# Mutating a nanobody against a bacterial SMI1/KNR4 family protein

The target, an SMI1/KNR4 family protein: MKLTDLSPLTARHRHHALSFTFGDFRADPALESLQWPDDVLEQFLFDHGDNAAFVYDYGGLDLRDITWRLETIPTADFHGIPTGASDAGCIESFADNPVHWISVRPPEIGRRWEDHGTWLRPPILIDRRLLDPSDTGLQVVEGRTRVGVLLGRLREELYVASHHEAWVGHP

The starting nanobody: QVQLQESGGGLVQPGGSLRLSCAASGSNLIFDEMGWYRQAPGKQRELVAAITFVGVTFYADSVKGRFTISRDNAKNTVYLQMNSLKPEDTAVYYCTAFVEDIHAHYWGQGTQVTVSS

A model of the two together, with the target as the first chain:
């Protein structure tokens, strides 16, 4: 099952944005075989599944081959982490002004960074072998702003925790 | 509080050109993707073109080679240059924007494009 096979479901955002909720999406029988955590279903499929750039980067993934785990990732592992081709360079852009990017988000996000040195909602990463078996390491699928803010805070010597939660997709 | 405002629609003869603009106001958000959808009477809303923050573009097959999407990140504005217009391009054109990190798809009110002799 590929992301593009779900287009009848993911395209429903176009017609009923106010009436089509994550609860409606999650209940669809097309998702029955995935066994994905709700937070991954929301951030990966519900939020991005109809976006042209996301489909370009990830439309060929076999969604059933992915095993999700909530993992604790050392701060150092986010240096130089790649994104999809459609978003190349955007992490660096977000790292240039972390205070601004926090300020344009809900206030609980800023409080989390101040109190705990990390993001409120875990980003979505994948093992790059899911895209190409000869690749190595992790790639940011969702959360490029969050990773940018982390790296920008390090650069500005602001509080950053030593480890961060992330959803990691494994083959 | 994000508002998308389209402009540049109107009546044009077949073979003519129009340029649509859409400005985002009420926030300093980065829009990870901005784009244009259209809806003709009695039809479903369909993608026309999309563009990422870094400038990668996507087009519906029906408009490739005729339409060009671009954006100005400093102005939070997206543009659609529409050339070689055909009667089947007649629709309401909607601007869209998407913000990663929040469940936020934004839509403009739409602008009418009519291609008629």
């Amino acid at each position: 099952m590929k992301l593009t096979d779900l287009s009848p479901l993911t395209a429903r955002h176009r017609h009923h944005a106010l009436s089509f909720t994550f609860g409606d999406f999650r209940a669809d029988p097309a998702l029955e075989s995935l066994q994905w955590p709700d937070d991954v279903l929301e951030q990966f499929l519900f939020d991005h599944g109809d976006n042209a750039a996301f489909v370009y980067d990830y439309g060929g993934l076999d969604l059933r081959d992915i095993t999700w785990r909530l993992e604790t990732i050392p701060t150092a592992d986010f240096h130089g982490i790649p994104t999809g081709a459609s978003d190349a360079g955007c992490i660096e852009s977000f790292a240039d002004n972390p205070v601004h990017w926090i300020s344009v988000r809900p206030p609980e996000i800023g409080r989390r960074w101040e109190d705990h040195g990390t993001w409120l909602r875990p980003p979505i990463l994948i093992d790059r072998r899911l895209l190409d078996p000869s690749d190595t390491g992790l790639q940011v699928v969702e959360g490029r702003t969050r990773v940018g803010v982390l790296l920008g805070r390090l650069r500005e010597e602001l509080y950053v925790a030593s480890h961060h939660e992330a959803w990691v997709g494994h083959p | 509080q994000v508002q998308l405002q389209e402009s540049g629609g109107g009546l044009v003869q077949p073979g003519g050109s129009l340029r649509l603009s859409c400005a985002a106001s009420g926030s300093n958000l980065i829009f990870d993707e901005m784009g244009w959808y259209r809806q003709a009477p009695g039809k479903q809303r369909e993608l026309v073109a999309a563009i990422t923050f870094v400038g990668v573009t996507f087009y519906a097959d029906s408009v490739k080679g005729r339409f060009t999407i671009s954006r100005d990140n400093a102005k939070n504005t997206v543009y659609l240059q529409m050339n070689s217009l055909k009667p089947e391009d007649t629709a309401v054109y909607y601007c869209t924007a998407f913000v990663e990190d929040i469940h936020a798809h934004y839509w403009g009110q739409g602008t009418q494009v009519t291609v008629s002799s």

The site on the target combines charged helical residues, including Arg14, Asp47 and Arg144, with nonpolar patches around Ala52, Ala53, Tyr56 and Trp101, and a loop containing Ser86. The nanobody, or binder, meets it with all three complementarity-determining regions (CDRs) and part of its framework. Both chains are numbered sequentially, without an antibody numbering scheme.

Every structure and every effect on binding described here is predicted by computation, not measured. Each design mutates the running best, initially the starting nanobody, and is compared with it.

## 1. Position 56

Glutamine in place of Val56, in CDR2, gives a large predicted loss. The valine rests against target Ser86, whereas the mutant cannot be placed reliably on the target. A flexible polar amide may be a poor substitute for a compact nonpolar group here.

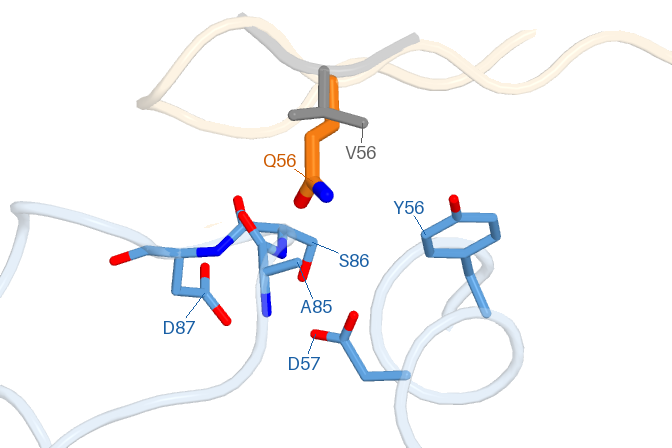
Glutamine in place of Val56, overlaid on the earlier pose near target Tyr56 and Ser86, with the old side chain gray, the new one orange and target residues blue. These views use one predicted model apiece and draw its polar contacts as dashes; the text counts only contacts that most of the models share.

## 2. Positions 98 and 100

With arginine in place of Phe98 and glutamine in place of Glu100, both in CDR3, predicted affinity is far lower. Phe98 lies against target Asp47, His48 and Asn51, and Glu100 forms a salt bridge with target Arg144. No dependable pose emerges. Losing the ring or the negative charge could each be responsible.

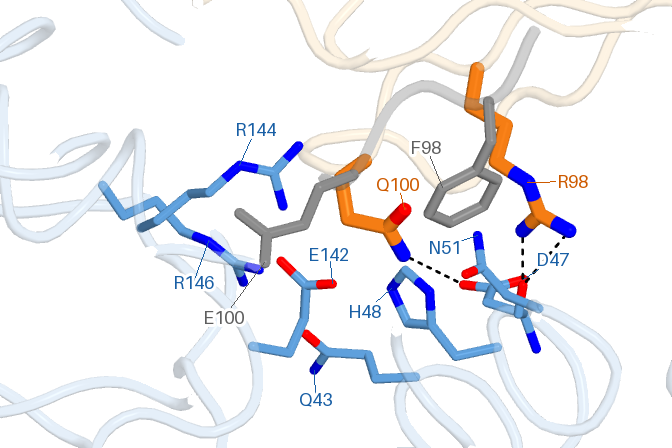
Arginine in place of Phe98 and glutamine in place of Glu100, with target Asp47, His48 and Arg144.

## 3. Positions 30 and 56

Methionine in place of Ile30, in CDR1, together with phenylalanine in place of Val56, comes out ahead in the prediction. The methionine keeps the contact with target Trp101. The phenylalanine still meets target Ser86 and also reaches Tyr56 and Ala85. This broader packing may explain the gain, although neither mutation is tested alone. Both enter the running best.

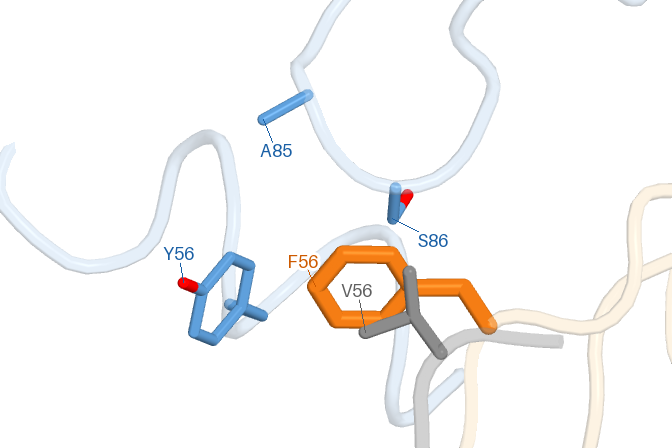
Phenylalanine in place of Val56, with target Tyr56, Ala85 and Ser86.

## 4. Position 105

Tyrosine in place of His105, in CDR3, is strongly disfavored by the calculation. The histidine hydrogen-bonds to the backbone of target Asp47; the tyrosine instead packs against and hydrogen-bonds to target Arg14. New polar contacts appear elsewhere, but binder Glu33 loses its hydrogen bonds to the backbone of target Ala52 and Ala53, as does binder Thr52 with target Ser86. The binder appears to shift at the expense of these anchors.

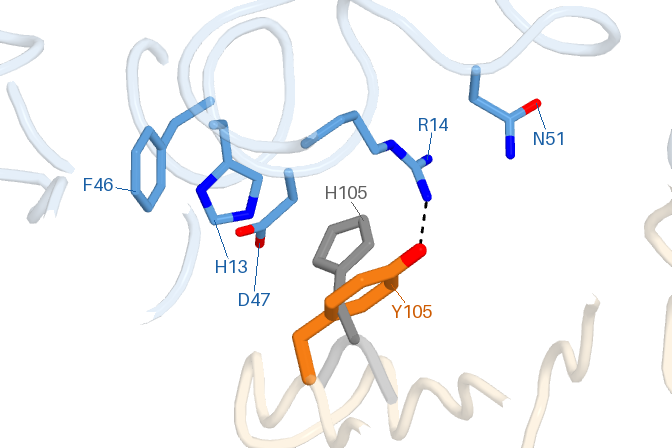
Tyrosine in place of His105, with target Arg14, Asp47 and Asn51.

## 5. Positions 28 and 29

A design with histidine in place of both Asn28 and Leu29, in CDR1, falls far behind in the prediction. Residue 28, previously marginal, gains a hydrogen bond to the backbone of target Val104, but residue 29 stops packing against that valine. Binder Glu33 again loses its bonds to the target backbone, and binder Val54 leaves target Asp87. One peripheral bond seems poor compensation.

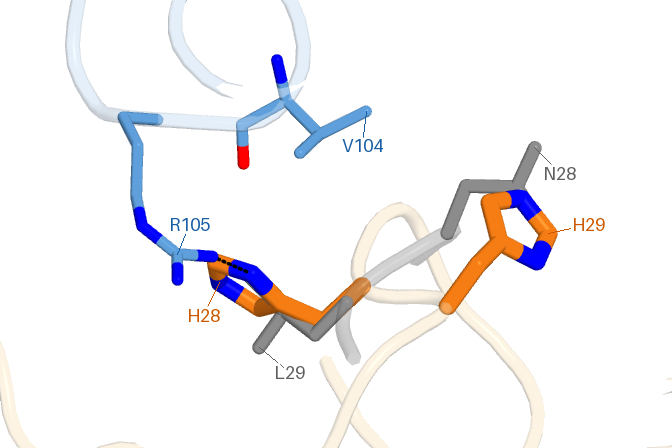
Histidine in place of Asn28 and Leu29, with target Val104 and Arg105.

## 6. Positions 54, 56 and 58

Isoleucine in place of Val54, leucine in place of Phe56 and isoleucine in place of Phe58 produce a large predicted loss. These CDR2 residues cover a surface running from target Asp87 and Cys90 to Ala52, Ala53 and Tyr56. The replacements are all hydrophobic, yet the pose becomes uncertain, suggesting that shape matters as well.

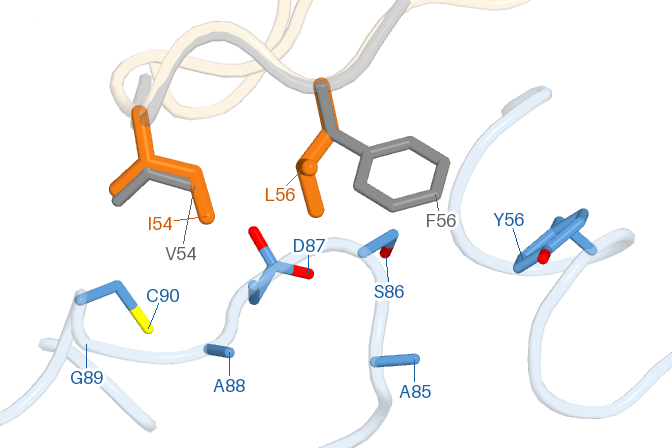
Isoleucine in place of Val54 and leucine in place of Phe56, overlaid on the earlier pose near target Tyr56, Ser86 and Cys90.

## 7. Positions 58 and 105

Predicted affinity is much lower with leucine in place of Phe58 and tyrosine in place of His105. The original residues contact the target's Ala52–Tyr56 patch and Asp47 backbone, respectively, but the mutant has no reliable pose for comparison. The tyrosine is the likelier cause, given its result in design 4.

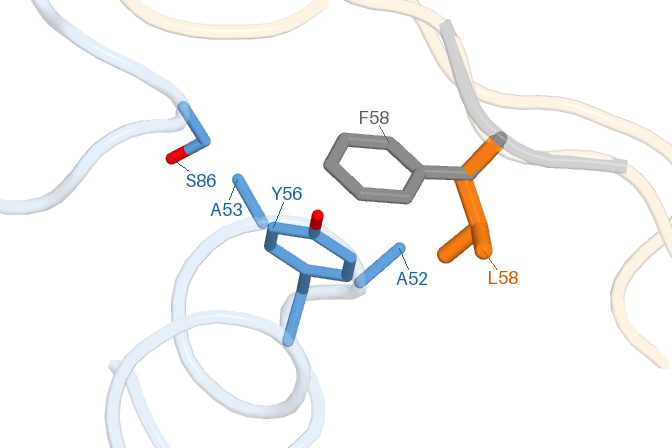
Leucine in place of Phe58, overlaid on the earlier pose near target Ala52, Ala53 and Tyr56.

## 8. Position 58

On its own, leucine in place of Phe58 is favored by the calculation. It retains target Ala52, Ala53 and Tyr56 while giving up Ser86. Binder Phe56 loses target Ala85, but framework Leu47 now reaches target Ala52, so the smaller side chain may let the surfaces settle together. The leucine joins the running best, and the loss in design 7 evidently depends on the tyrosine.

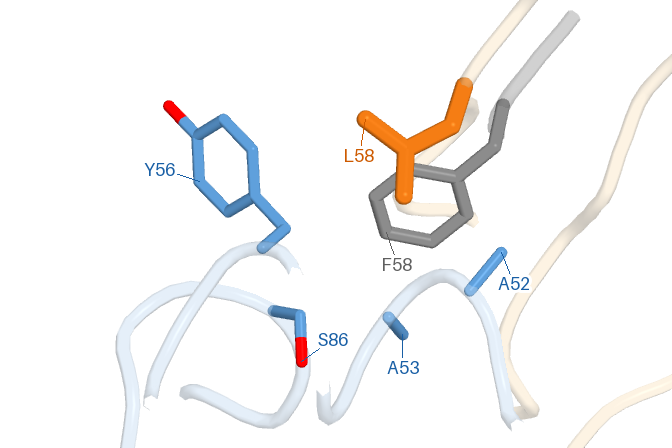
Leucine in place of Phe58, with target Ala52, Ala53, Tyr56 and Ser86.

## 9. Positions 56, 58 and 98

The calculation strongly disfavors leucine in place of Phe56, histidine in place of Leu58 and isoleucine in place of Phe98. No trustworthy arrangement is found. The design removes the rings lying on target Tyr56 and His48 and makes the residue facing target Ala52 and Ala53 polar; any of these changes might weaken packing.

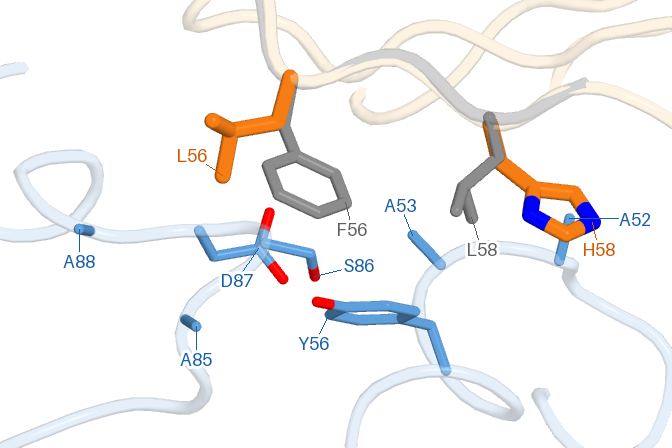
Leucine in place of Phe56 and histidine in place of Leu58, overlaid on the earlier pose near target Ala52, Ala53 and Tyr56.

## 10. Positions 33 and 52

Glutamine in place of Glu33, in CDR1, with isoleucine in place of Thr52, in CDR2, comes out far behind in the prediction. Both original residues hydrogen-bond to target backbone, Glu33 at Ala52 and Ala53, and Thr52 at Ser86. Glutamine lacks the charge and isoleucine the hydroxyl, which may be why the binder's position is left unresolved.

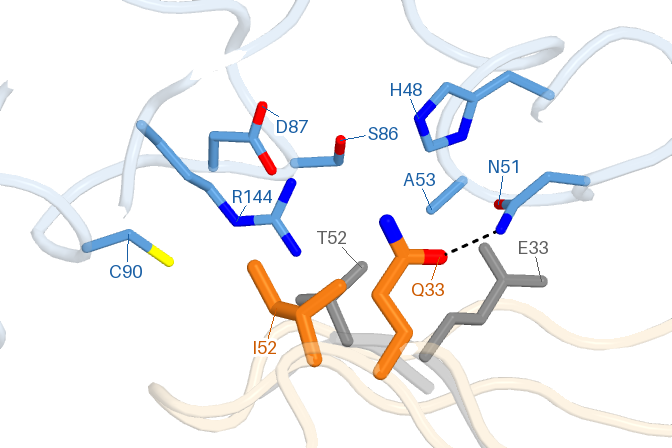
Glutamine in place of Glu33 and isoleucine in place of Thr52, with target Asn51, Ala53 and Ser86.

## 11. Positions 58 and 102

A large predicted loss follows glycine in place of Leu58 and leucine in place of Ile102, in CDR3. The new pose is uncertain. Ile102 only grazes target Arg105, so suspicion falls on the glycine, which has no side chain to cover target Ala52, Ala53 and Tyr56.

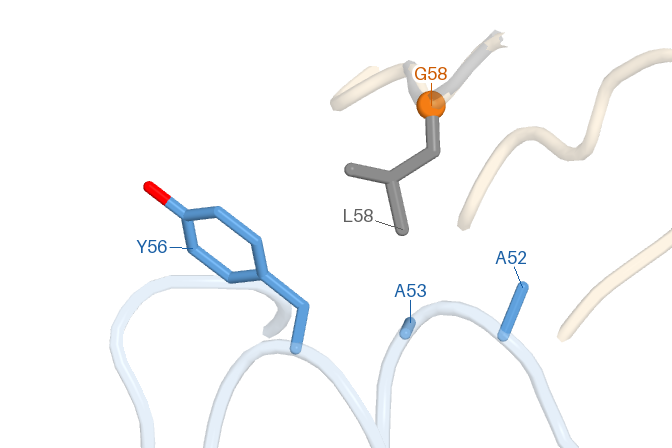
Glycine in place of Leu58, overlaid on the earlier pose near target Ala52, Ala53 and Tyr56.

## 12. Positions 28 and 100

Serine in place of Asn28 and tyrosine in place of Glu100 leave predicted affinity far lower. Asn28 hardly meets the target, whereas Glu100 pairs with target Arg144 and hydrogen-bonds to the backbone of Gly143 and Arg144. Losing this network is the more plausible cause, though no credible pose is available to check.

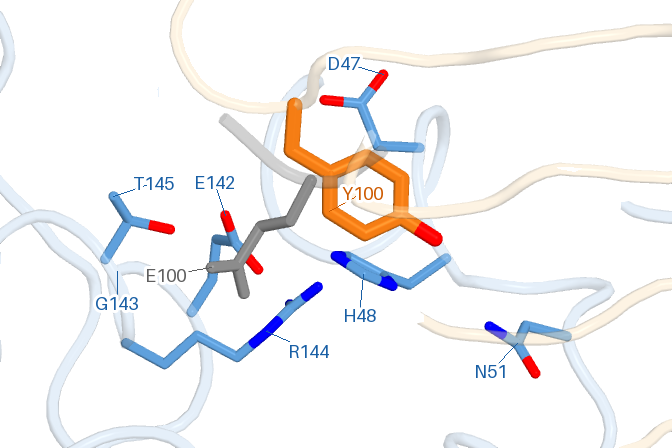
Tyrosine in place of Glu100, with target Glu142, Gly143 and Arg144.

## 13. Position 100

Phenylalanine in place of Glu100 is heavily disfavored by the calculation. The ring packs against target His48 and Arg144 and removes a like-charge approach to Glu142, but forfeits the salt bridge and backbone hydrogen bonds. Binder Glu33 and Phe98 also lose contacts. The carboxylate apparently contributes more than the neighboring negative charge costs.

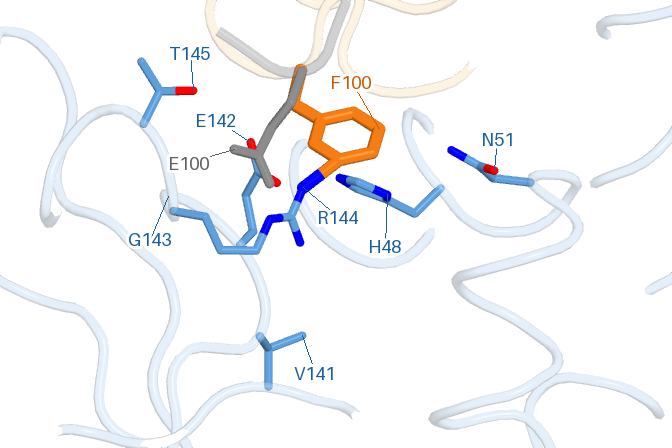
Phenylalanine in place of Glu100, with target His48, Glu142 and Arg144.

## 14. Positions 28 and 103

With isoleucine in place of Asn28 and arginine in place of His103, in CDR3, the design is far behind in the prediction. Residue 28 remains marginal. His103 hydrogen-bonds to target Asp47 and Arg121; the arginine forms salt bridges with target Glu42 and Asp47 but brings positive charge close to Arg121. Framework Arg45 also loses a backbone hydrogen bond to target Arg14. Repulsion may offset the new pairings.

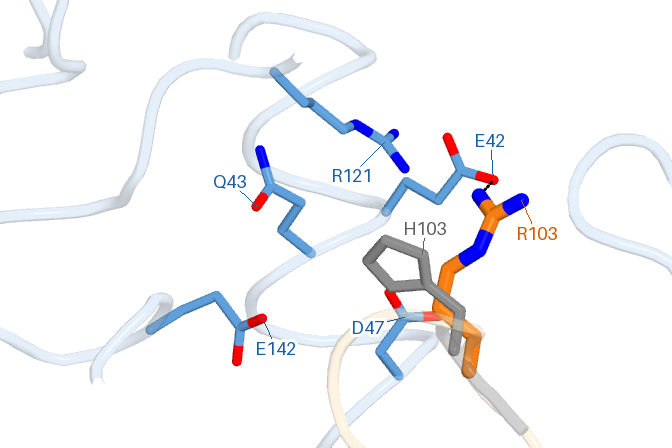
Arginine in place of His103, with target Glu42, Asp47 and Arg121.

## 15. Positions 30, 101 and 105

Isoleucine in place of Met30, asparagine in place of Asp101 (CDR3) and tyrosine in place of His105 yield a predicted gain. The restored isoleucine packs against target Phe94 and Val104 as well as Trp101. Asn101 exchanges salt bridges with target Arg105 and Arg146 for a hydrogen bond to the backbone of target Val104. Tyr105 keeps the bond to the target's Asp47 backbone while packing against His13, Arg14 and Asn51.

Target Arg14 also gains a salt bridge with binder Glu33 and a hydrogen bond with binder Thr96, although some contacts elsewhere lapse. Tyrosine's different fate in designs 4 and 7 suggests that its effect depends on the accompanying residues. No single mutation can take the credit, and all three pass into the running best.

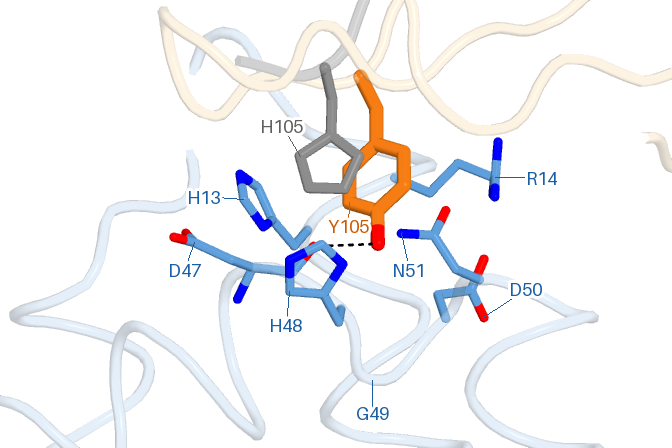
Tyrosine in place of His105, with target His13, Arg14, Asp47 and Asn51.

## 16. Positions 96, 98 and 105

Predicted affinity is much lower for histidine in place of Thr96, tyrosine in place of Phe98 and leucine in place of Tyr105, all in CDR3. Residue 98 keeps its partners, but residue 96 loses its bond to target Arg14, and the leucine only brushes the surface the tyrosine covered. Binder Glu33 also loses its salt bridge, so disruption around target Arg14 is a plausible cause.

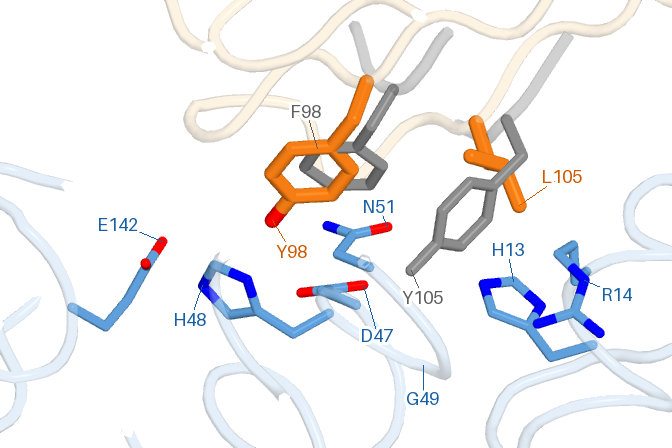
Tyrosine in place of Phe98 and leucine in place of Tyr105, with target Arg14, Asp47 and Asn51.

## 17. Positions 30, 58 and 103

Leucine in place of Ile30, with tyrosine in place of both Leu58 and His103, brings a large predicted loss. The mutations alter contacts with target Trp101, Ala52 and Asp47, respectively. The larger rings might crowd the interface, but without a reliable pose the cause stays open.

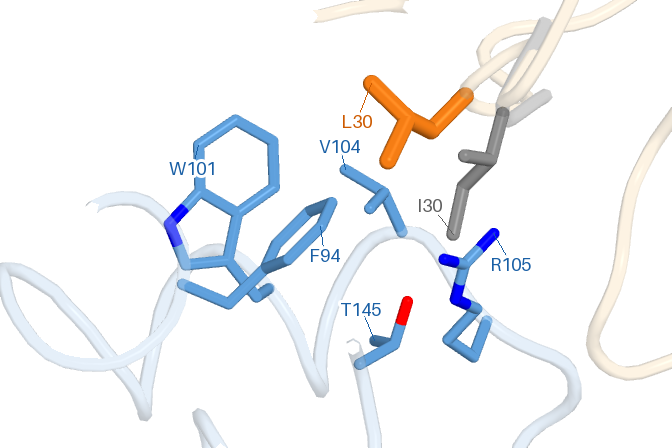
Leucine in place of Ile30, with target Phe94, Trp101 and Val104.

## 18. Positions 28, 56 and 58

Phenylalanine in place of Asn28, valine in place of Phe56 and isoleucine in place of Leu58 are together strongly disfavored by the calculation. Binder Asn28 now lies against target Val104, where a ring may fit poorly, and the shorter, branched CDR2 side chains may cover target Tyr56 less well. The pose is too uncertain to distinguish these possibilities.

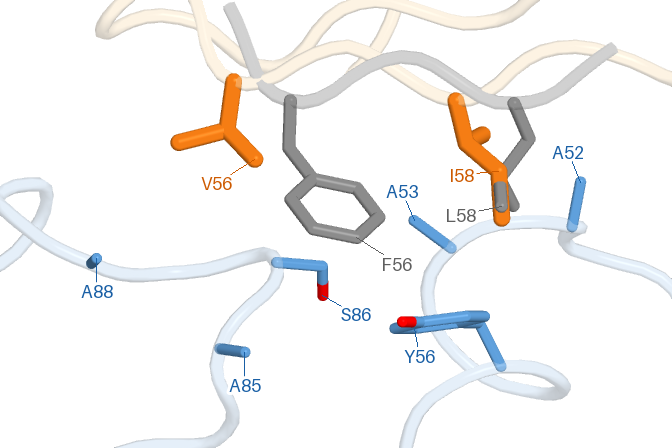
Valine in place of Phe56 and isoleucine in place of Leu58, with target Ala53, Tyr56 and Ser86.

## What the predictions favor

The best overall is design 15: QVQLQESGGGLVQPGGSLRLSCAASGSNLIFDEMGWYRQAPGKQRELVAAITFVGFTLYADSVKGRFTISRDNAKNTVYLQMNSLKPEDTAVYYCTAFVENIHAYYWGQGTQVTVSS

It differs from the start by Phe56, Leu58, Asn101 and Tyr105. Its predicted affinity is far higher, and its interface is modelled with confidence.

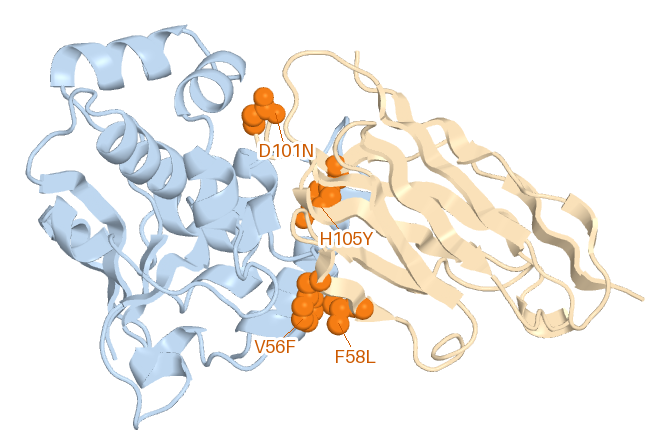
The final complex, with the target pale blue, the binder pale orange and side chains that differ from the start as orange spheres.

The predictions favor closely fitted nonpolar side chains on the binder: Ile30 against target Phe94, Trp101 and Val104; Phe56 against target Tyr56 and Ser86; Leu58 over target Ala52 and Ala53; and Phe98 against target Asp47, His48 and Asn51. Of these, only the leucine is supported by an isolated gain.

They also favor keeping the binder's polar anchors. Glu33 and Thr52 bond to target backbone, His103 bonds to target Asp47, and Asp32 and Glu100 supply negative charge, finally pairing with target Arg144 and Arg105, respectively. Around target Arg14, binder Glu33, Thr96 and Tyr105 work alongside framework Tyr37 and Trp107, but the tyrosine at 105 is favored only in the design that also carries Ile30, Leu58 and Asn101.

The changes to avoid in the binder are glutamine at 56 and phenylalanine at 100 and, on the weaker evidence of combined mutations, glycine at 58 and arginine at 103. More generally, new contacts do not pay off in these predictions when they come at the cost of the hydrogen bonds from binder Glu33 to the target backbone.